Redesigning a minibinder against DnaJ

The target is the bacterial molecular chaperone DnaJ: MSRSKNRAPDFVRQFEGAQTLDGLLELSGSPCDTADVLERMREARAEGADASQVIPTLFEGEPRFPDPDLARRLYQNLLGLWDAVLEGKAVRLEDGPRPPRPKKERLQPPAPFHPDEPSGEFVEAAWRYLEDDDKARTRLMHAFENRQDGLLGALDAAGLTDEGYGVARHLLFELHAMLELGWPPGLSAVDARALDREPDAPPAPDALQEYVTEALFEAEQDEEHPLAPEELAQVRTLVRRGLAALWRARKGR

The starting binder is an 87-residue minibinder: SEDLTPEEKLSAALAYAFEIIESDDPEVQQEALRKLVEVAKFMRESLLGMMFLVIIGLEILDYFPPDNEDLKELKRLIKEYEERQAQ

The two are predicted to dock like this:
Amino acid sequence: MSRSKNRAPDFVRQFEGAQTLDGLLELSGSPCDTADVLERMREARAEGADASQVIPTLFEGEPRFPDPDLARRLYQNLLGLWDAVLEGKAVRLEDGPRPPRPKKERLQPPAPFHPDEPSGEFVEAAWRYLEDDDKARTRLMHAFENRQDGLLGALDAAGLTDEGYGVARHLLFELHAMLELGWPPGLSAVDARALDREPDAPPAPDALQEYVTEALFEAEQDEEHPLAPEELAQVRTLVRRGLAALWRARKGR
Amino acid sequence: SEDLTPEEKLSAALAYAFEIIESDDPEVQQEALRKLVEVAKFMRESLLGMMFLVIIGLEILDYFPPDNEDLKELKRLIKEYEERQAQ
């Protein structure tokens, strides 16, 4: 009779074959193939190291896992390959099927997507996605709150009324979320002083600027939550500067 | 904990990370986060890089609000690791 109190969960370790791993690496953004991984794993084994010293070297930056099942399968295969290396098993580079392209992601970026020039269609699709998927919207709100302490702090310090702050924050959240959807793996943190002056960089694409213009026009027409014209102008300036900063914060550029 | 081998700690951390992603139950997600932090505190340096790569790549930090105490601790562990690697 077992009385184990600290039974750890298990993670399946299974190498499905080199063609499978090649595909998983490609889909995850690694420039490496199985032969590269094997070489590094055999070197690590000879030096008394382990797979954890190899696996991070397979990516040139933060990896991208648009499909969690892809990530799970990738790590299962990498650890399974390490086990084969430890056992001295031969690995044939022609073995295994290519995995199918993932059909579902936790976020569903709008299509068609062009990384350098978001269109009005992109903005509309992203906005509808945020309206229609409460879980995605909540997760994107947490991303905004967790990653943009500097921007939010600067906005809070701007001296807006509660209504003005609410408008500005909501717009910046929506813009942040749209950029996260369009440019995985997402945005880096914006400098706390980004709202203090005009950016010394190209402006954000017209479609995003037009979204801001339209949203602020609607806020101007809102009789239940009016903003003074002077505060509306301040909000417009702050949101425009914030958009420019967020546009520059895209990772992978 | 101290009773787990390095391989068992890695397996547990990966399992907890995927549980956060795959569960629809906030209580299950929160418990998985707490356990992930607990394992990470005792994970040896070589394994931390792999684990944090997974955590960042799966966007696990976005599953929780910023005032979550276990999330704060996980962020602190990641930052300390990154600082050691930059030297």

All structures here, and all verdicts on whether binding rises, falls or holds, are computed rather than measured.

In the binder's third helix, the backbone of S46 hydrogen-bonds to target S52, while G57 grazes target P63 and F65. How does a variant with S to I at position 46 and G to Y at position 57 fare against the starting design? It is predicted to fare far worse. Neither new residue keeps a steady contact, the binder shifts, and its M50 leaves target S52 and I55. The extra bulk may not fit, though either replacement could be responsible.

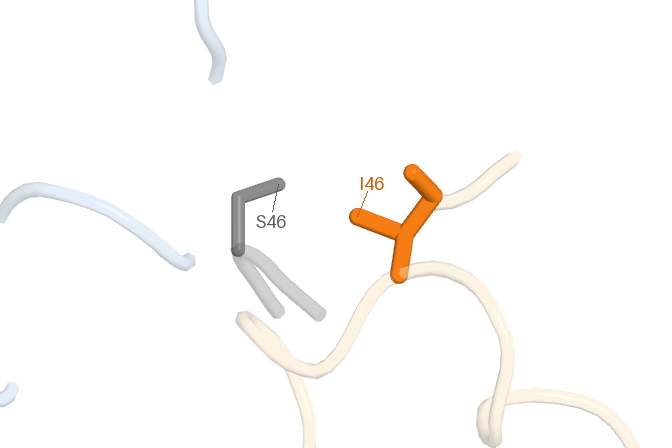
S46I, with the old binder laid onto the new pose and no target residue near enough to draw; close-ups show old side chains in gray, new ones in orange and target residues in blue. Dashes in these pictures mark polar contacts in a single prediction; the text counts only contacts that most of the models share.

Binder loop residue D62 rests on target A143 and forms a salt bridge with R147. Could D to S at position 62 boost binding? No, predicted binding falls. Serine touches R139 and A143, but the pose moves and binder L53 and L58 lose target F59 and F65. A neutral side chain cannot keep the salt bridge, which may matter in this sequence.

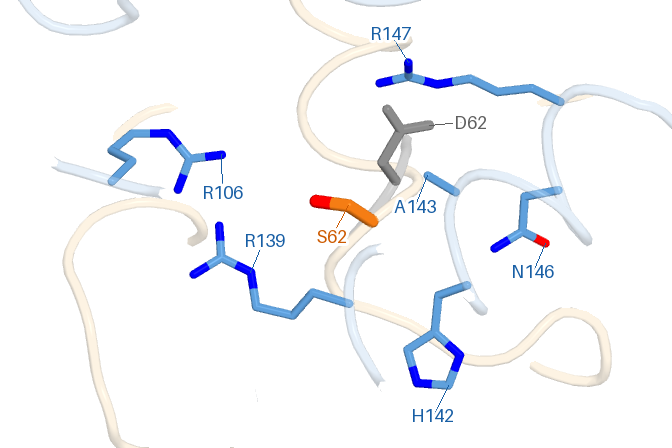
D62S near target R139, A143 and R147.

Further along that loop, P66 lies against target E145 and N146. Tighter or looser binding after P to E at position 66? Tighter, by prediction, and this variant becomes the parent sequence. Yet the glutamate sits near the like charge of target D149, and binder E59 loses its salt bridge to R139. Removing proline may let the loop relax, but the contacts do not explain the gain.

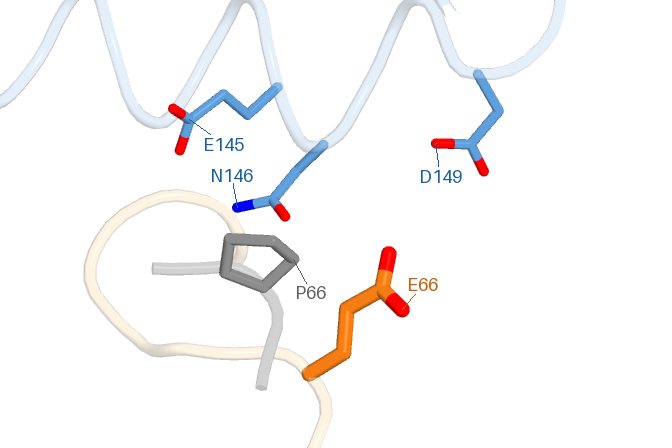
P66E beside target E145, N146 and D149.

In the binder's first helix, E7 pairs with target R13, L14 packs against F11 and Y16 against P9; in its third, L47 touches target S52. True or false: E to Q at position 7, L to Q at 14, Y to I at 16 and L to I at 47 together strengthen binding? False; predicted binding is far weaker, and the model finds no reliable placement. Putting polar glutamine against F11 and removing the ring from P9 plausibly spoils a hydrophobic patch, but the replacements cannot be separated.

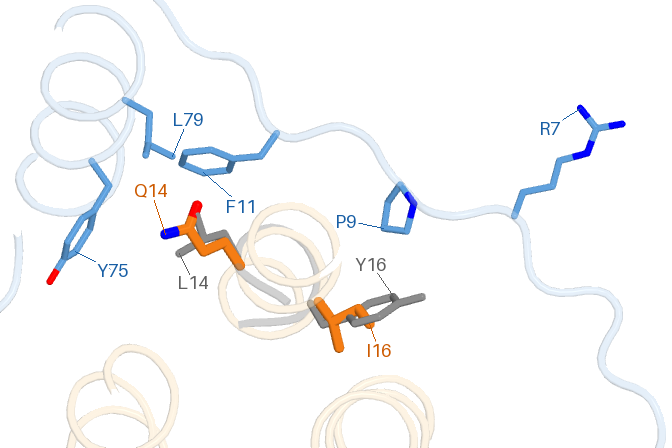
L14Q and Y16I laid onto the earlier design's pose, near target P9, F11, Y75 and L79.

In the parent sequence, S46 hydrogen-bonds to target S52 and touches Q53. In which direction does S to K at position 46 push binding? Downward, the model says. Lysine keeps only a backbone bond to S52, and the neighboring salt bridge from binder R44 to target D50 disappears. This spot seems to suit a small hydroxyl better than a long, positive side chain.

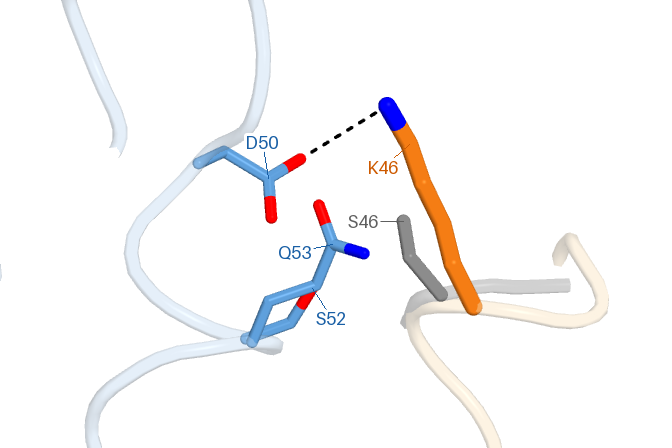
S46K with target D50, S52 and Q53.

Binder L4, in the opening loop, touches target A8, and E38 in the second helix has no steady partner; S46 still meets S52 and Q53, and D62 meets A143 and R147. What should we expect from L to M at position 4, E to R at 38, S to A at 46 and D to A at 62? Binding is expected to diminish greatly. M4 keeps A8 and R38 finds no partner, while A46 retains just a backbone bond and A62 only brushes A143. Losing polar side chains at both sites is a plausible cause, though unproven.

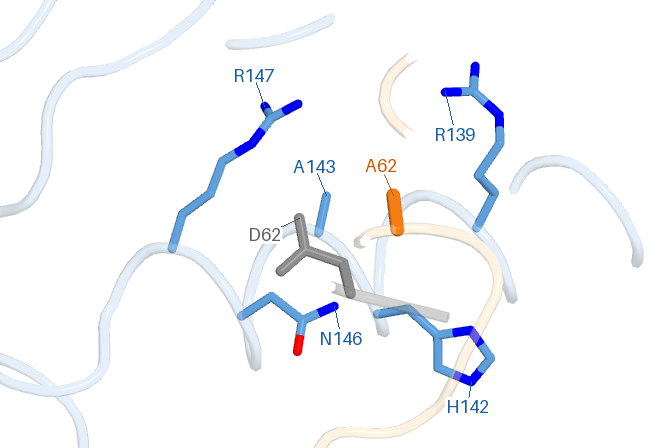
D62A near target R139, A143 and R147.

I21, in the binder's first helix, leans on target P68, while binder loop residue P65 has no steady contact. How do I to A at position 21 and P to D at position 65 compare with the parent sequence? They are predicted to do about equally well, so the parent stays. Alanine still reaches P68 and aspartate engages nothing steadily, suggesting that both positions have some latitude.

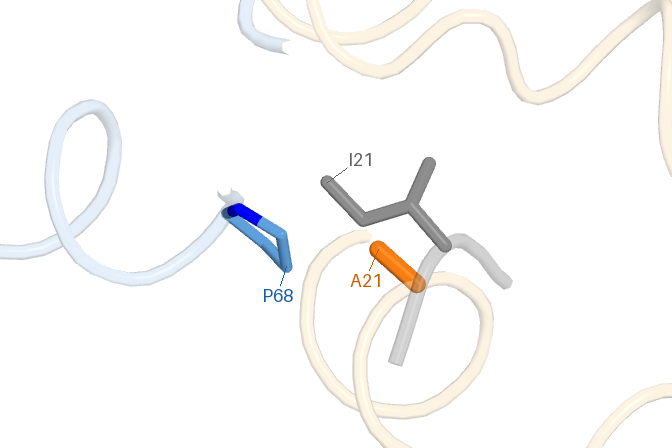
I21A next to target P68.

Binder loop residue D24 forms a salt bridge with target K135, and L53 in the third helix packs against target P56, F59 and P63. Could D to H at position 24 with L to Y at position 53 improve binding? No, the model expects a reduction. Histidine makes no steady contact, and tyrosine keeps both prolines but loses F59. The missing charge pair could be the cost, or a hydroxyl may sit poorly on this nonpolar surface.

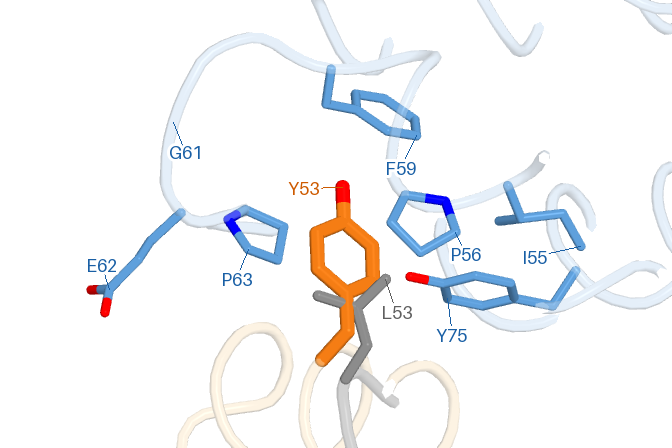
L53Y among target P56, F59, P63 and Y75.

A15, in the binder's first helix, packs against target P9. Tighter or looser after A to S at position 15? Looser, as modelled. Serine still touches P9, binder S11 gains a hydrogen bond to the P9 backbone, and binder E59 regains R139. These contacts do not account for the decline; serine's weaker preference for helices may count against it here.

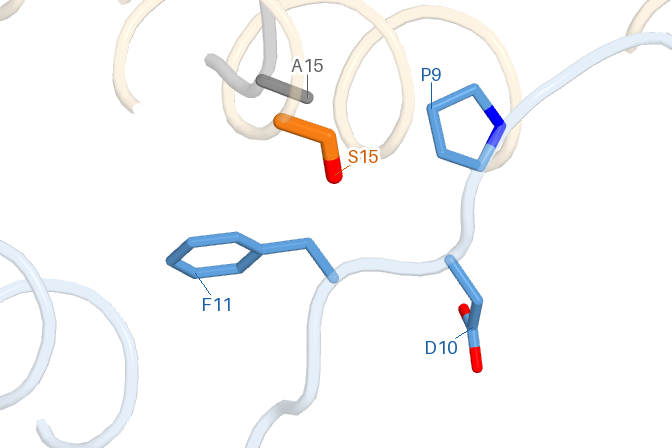
A15S beside target P9, D10 and F11.

The parent sequence now carries E66, with D62 still against target A143 and R147. True or false: D to S at position 62 strengthens binding in this setting? False; predicted binding weakens again. Serine keeps A143 and gives up R147, so the salt bridge appears useful when nothing else is replaced.

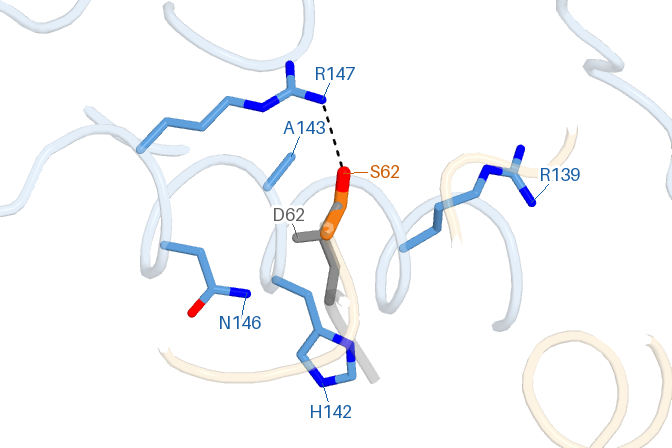
D62S with target A143, N146 and R147.

F18, in the binder's first helix, nestles among target F11, A71, R72 and Y75. Binder loop residue E59 pairs with target R147 and lies near E180. Which way do F to L at position 18 and E to D at position 59 push binding? Sharply downward in the prediction, with no dependable bound arrangement. Leucine may underfill the site of the ring, and aspartate may fall short of its partner.

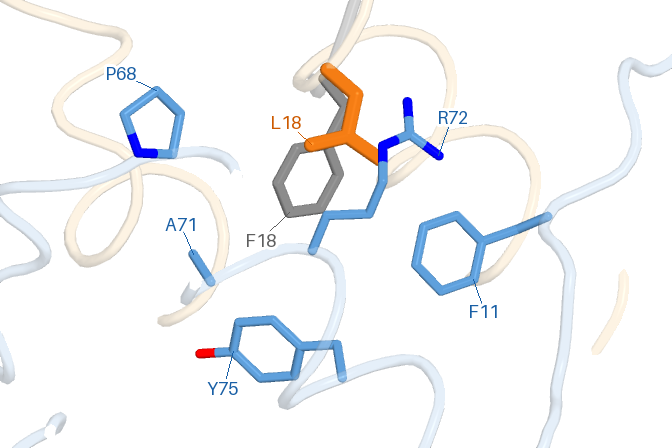
F18L laid onto the earlier design's pose, among target F11, A71, R72 and Y75.

Take F18 in that same pocket, and S46 beside target S52 and Q53. What is the expected effect of F to Y at position 18 with S to T at position 46? A large loss of binding is expected, again without a trustworthy pose. Adding a hydroxyl to one and a methyl to the other looks conservative, so at least one site seems very particular about fit.

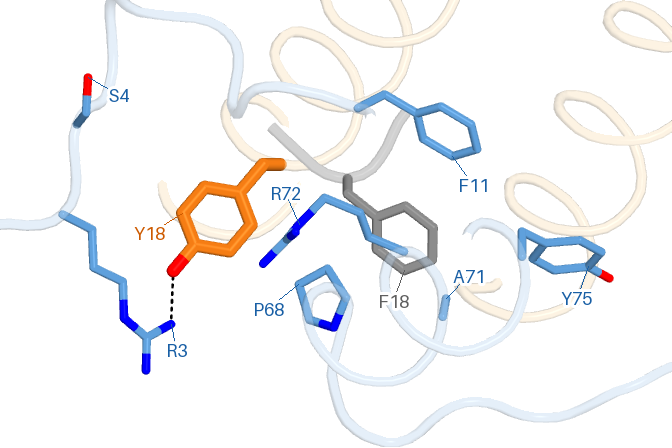
F18Y near target F11, P68, A71, R72 and Y75.

Along the binder's third helix, M50 touches target S52, I55 and Y75, L53 touches P56, F59 and P63, and I56 touches E62; binder D62 still pairs with R147. How does a variant with M to F at position 50, L to F at 53, I to R at 56 and D to S at 62 fare? It is predicted to fare better and becomes the parent sequence. F50 adds P56 to its partners, F53 adds E62, and R56 brings positive charge beside that target glutamate. S62 only skims the surface. Since D62S alone was unfavorable, the helix replacements probably supply the gain, perhaps through fuller hydrophobic coverage, but none is isolated.

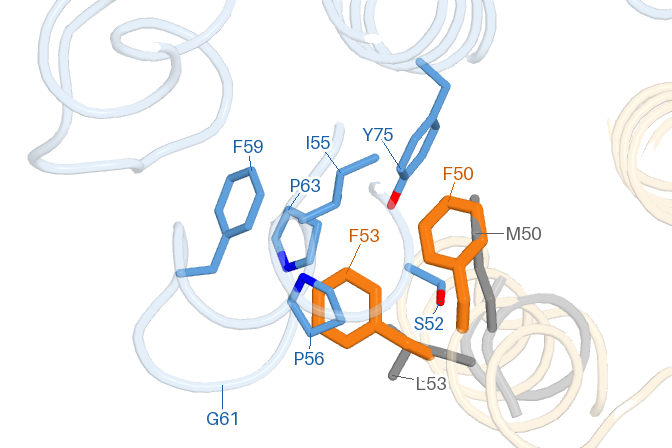
L53F and M50F against target I55, P56, F59, P63 and Y75.

Binder F50 and F53 now cover the target from S52 to P63, with F50 also on Y75. In the binder's loop, E59 pairs with R139 and F64 grazes N146. Could F to V at position 50, F to M at 53, E to K at 59 and F to N at 64 boost binding? No, predicted binding drops steeply. The pose shifts, V50 loses Y75 although M53 reaches it, and neither K59 nor N64 holds a contact. Both the smaller side chain at 50 and a positive charge facing arginine are reasonable suspects.

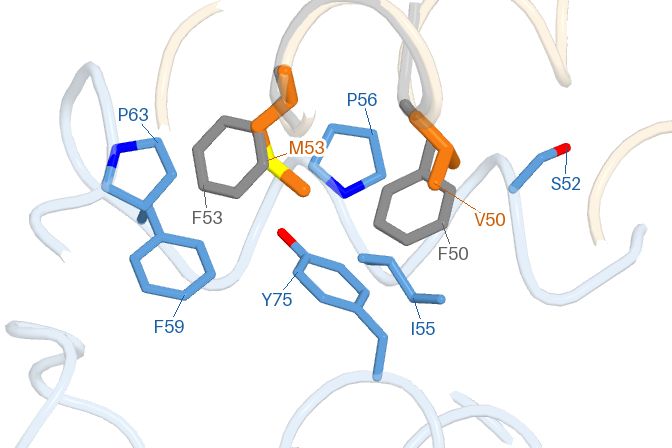
F53M and F50V, with the old binder laid onto the new pose, near target I55, P56, F59 and Y75.

Binder A15 still rests on target P9, and L47 in the third helix only brushes target D50 and S52. Tighter or looser after A to S at position 15 with L to D at position 47? Tighter, according to the model, and both are kept. S15 holds P9 and hydrogen-bonds to the F11 backbone, while D47 hydrogen-bonds to S52 despite the like charge of nearby D50. Binder E7 loses its salt bridge to R13. The new hydrogen bonds may explain the gain, but A15S alone was unfavorable in an earlier parent, so either D47 or the changed background could be decisive.

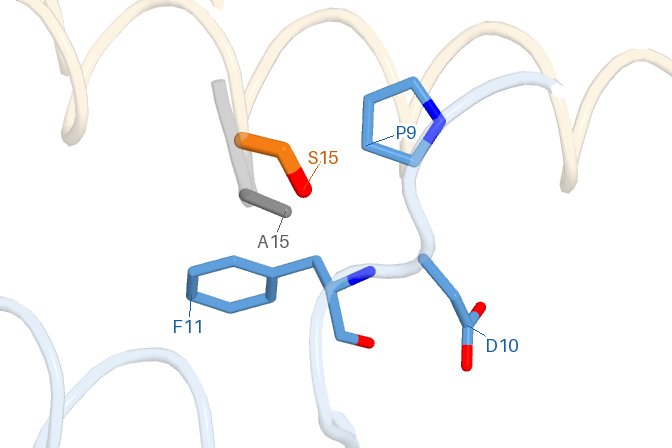
A15S with target P9, D10 and F11.

That variant is the best overall, predicted to bind far better than the start, and carries A15S, L47D, M50F, L53F, I56R, D62S and P66E: SEDLTPEEKLSAALSYAFEIIESDDPEVQQEALRKLVEVAKFMRESDLGFMFFVIRGLEILSYFPEDNEDLKELKRLIKEYEERQAQ

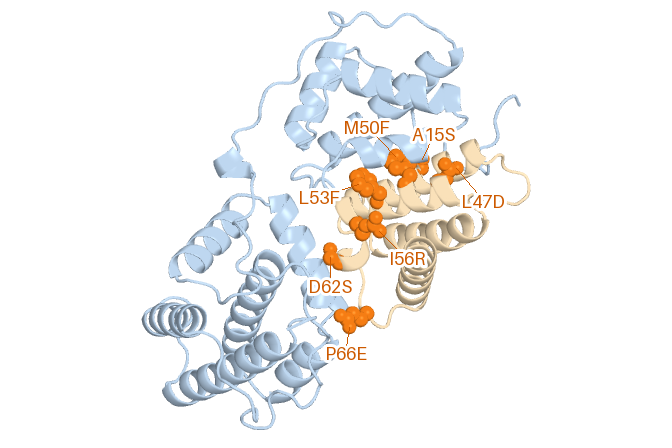
The final complex, with the target pale blue, the binder pale orange and side chains that differ from the start as orange spheres.

What does this target want from a binder? The predictions favor nonpolar packing from two helices. In the binder's first helix, L14 and Y16 cover target F11 and P9, and F18 sits among F11, A71, R72 and Y75. In its third, phenylalanines at 50 and 53 cover target I55, P56, F59, P63 and Y75. Around these, the favored design has small polar residues at 46 and 47 near target D50 and S52, and complementary charges: binder E22 to R72, R44 to D50, R56 to E62, and E59 to R64 and R139. Glutamate is favored over proline at 66 for unclear reasons, while 21 and 65 appear tolerant.

The predictions discourage lysine at 46, and serine at 15 or 62 as a lone replacement. With less certainty, because these came in groups, they also discourage replacing F18, putting a polar residue at 14, shrinking 50, placing tyrosine at 53 or 57, and reversing the charge at 59.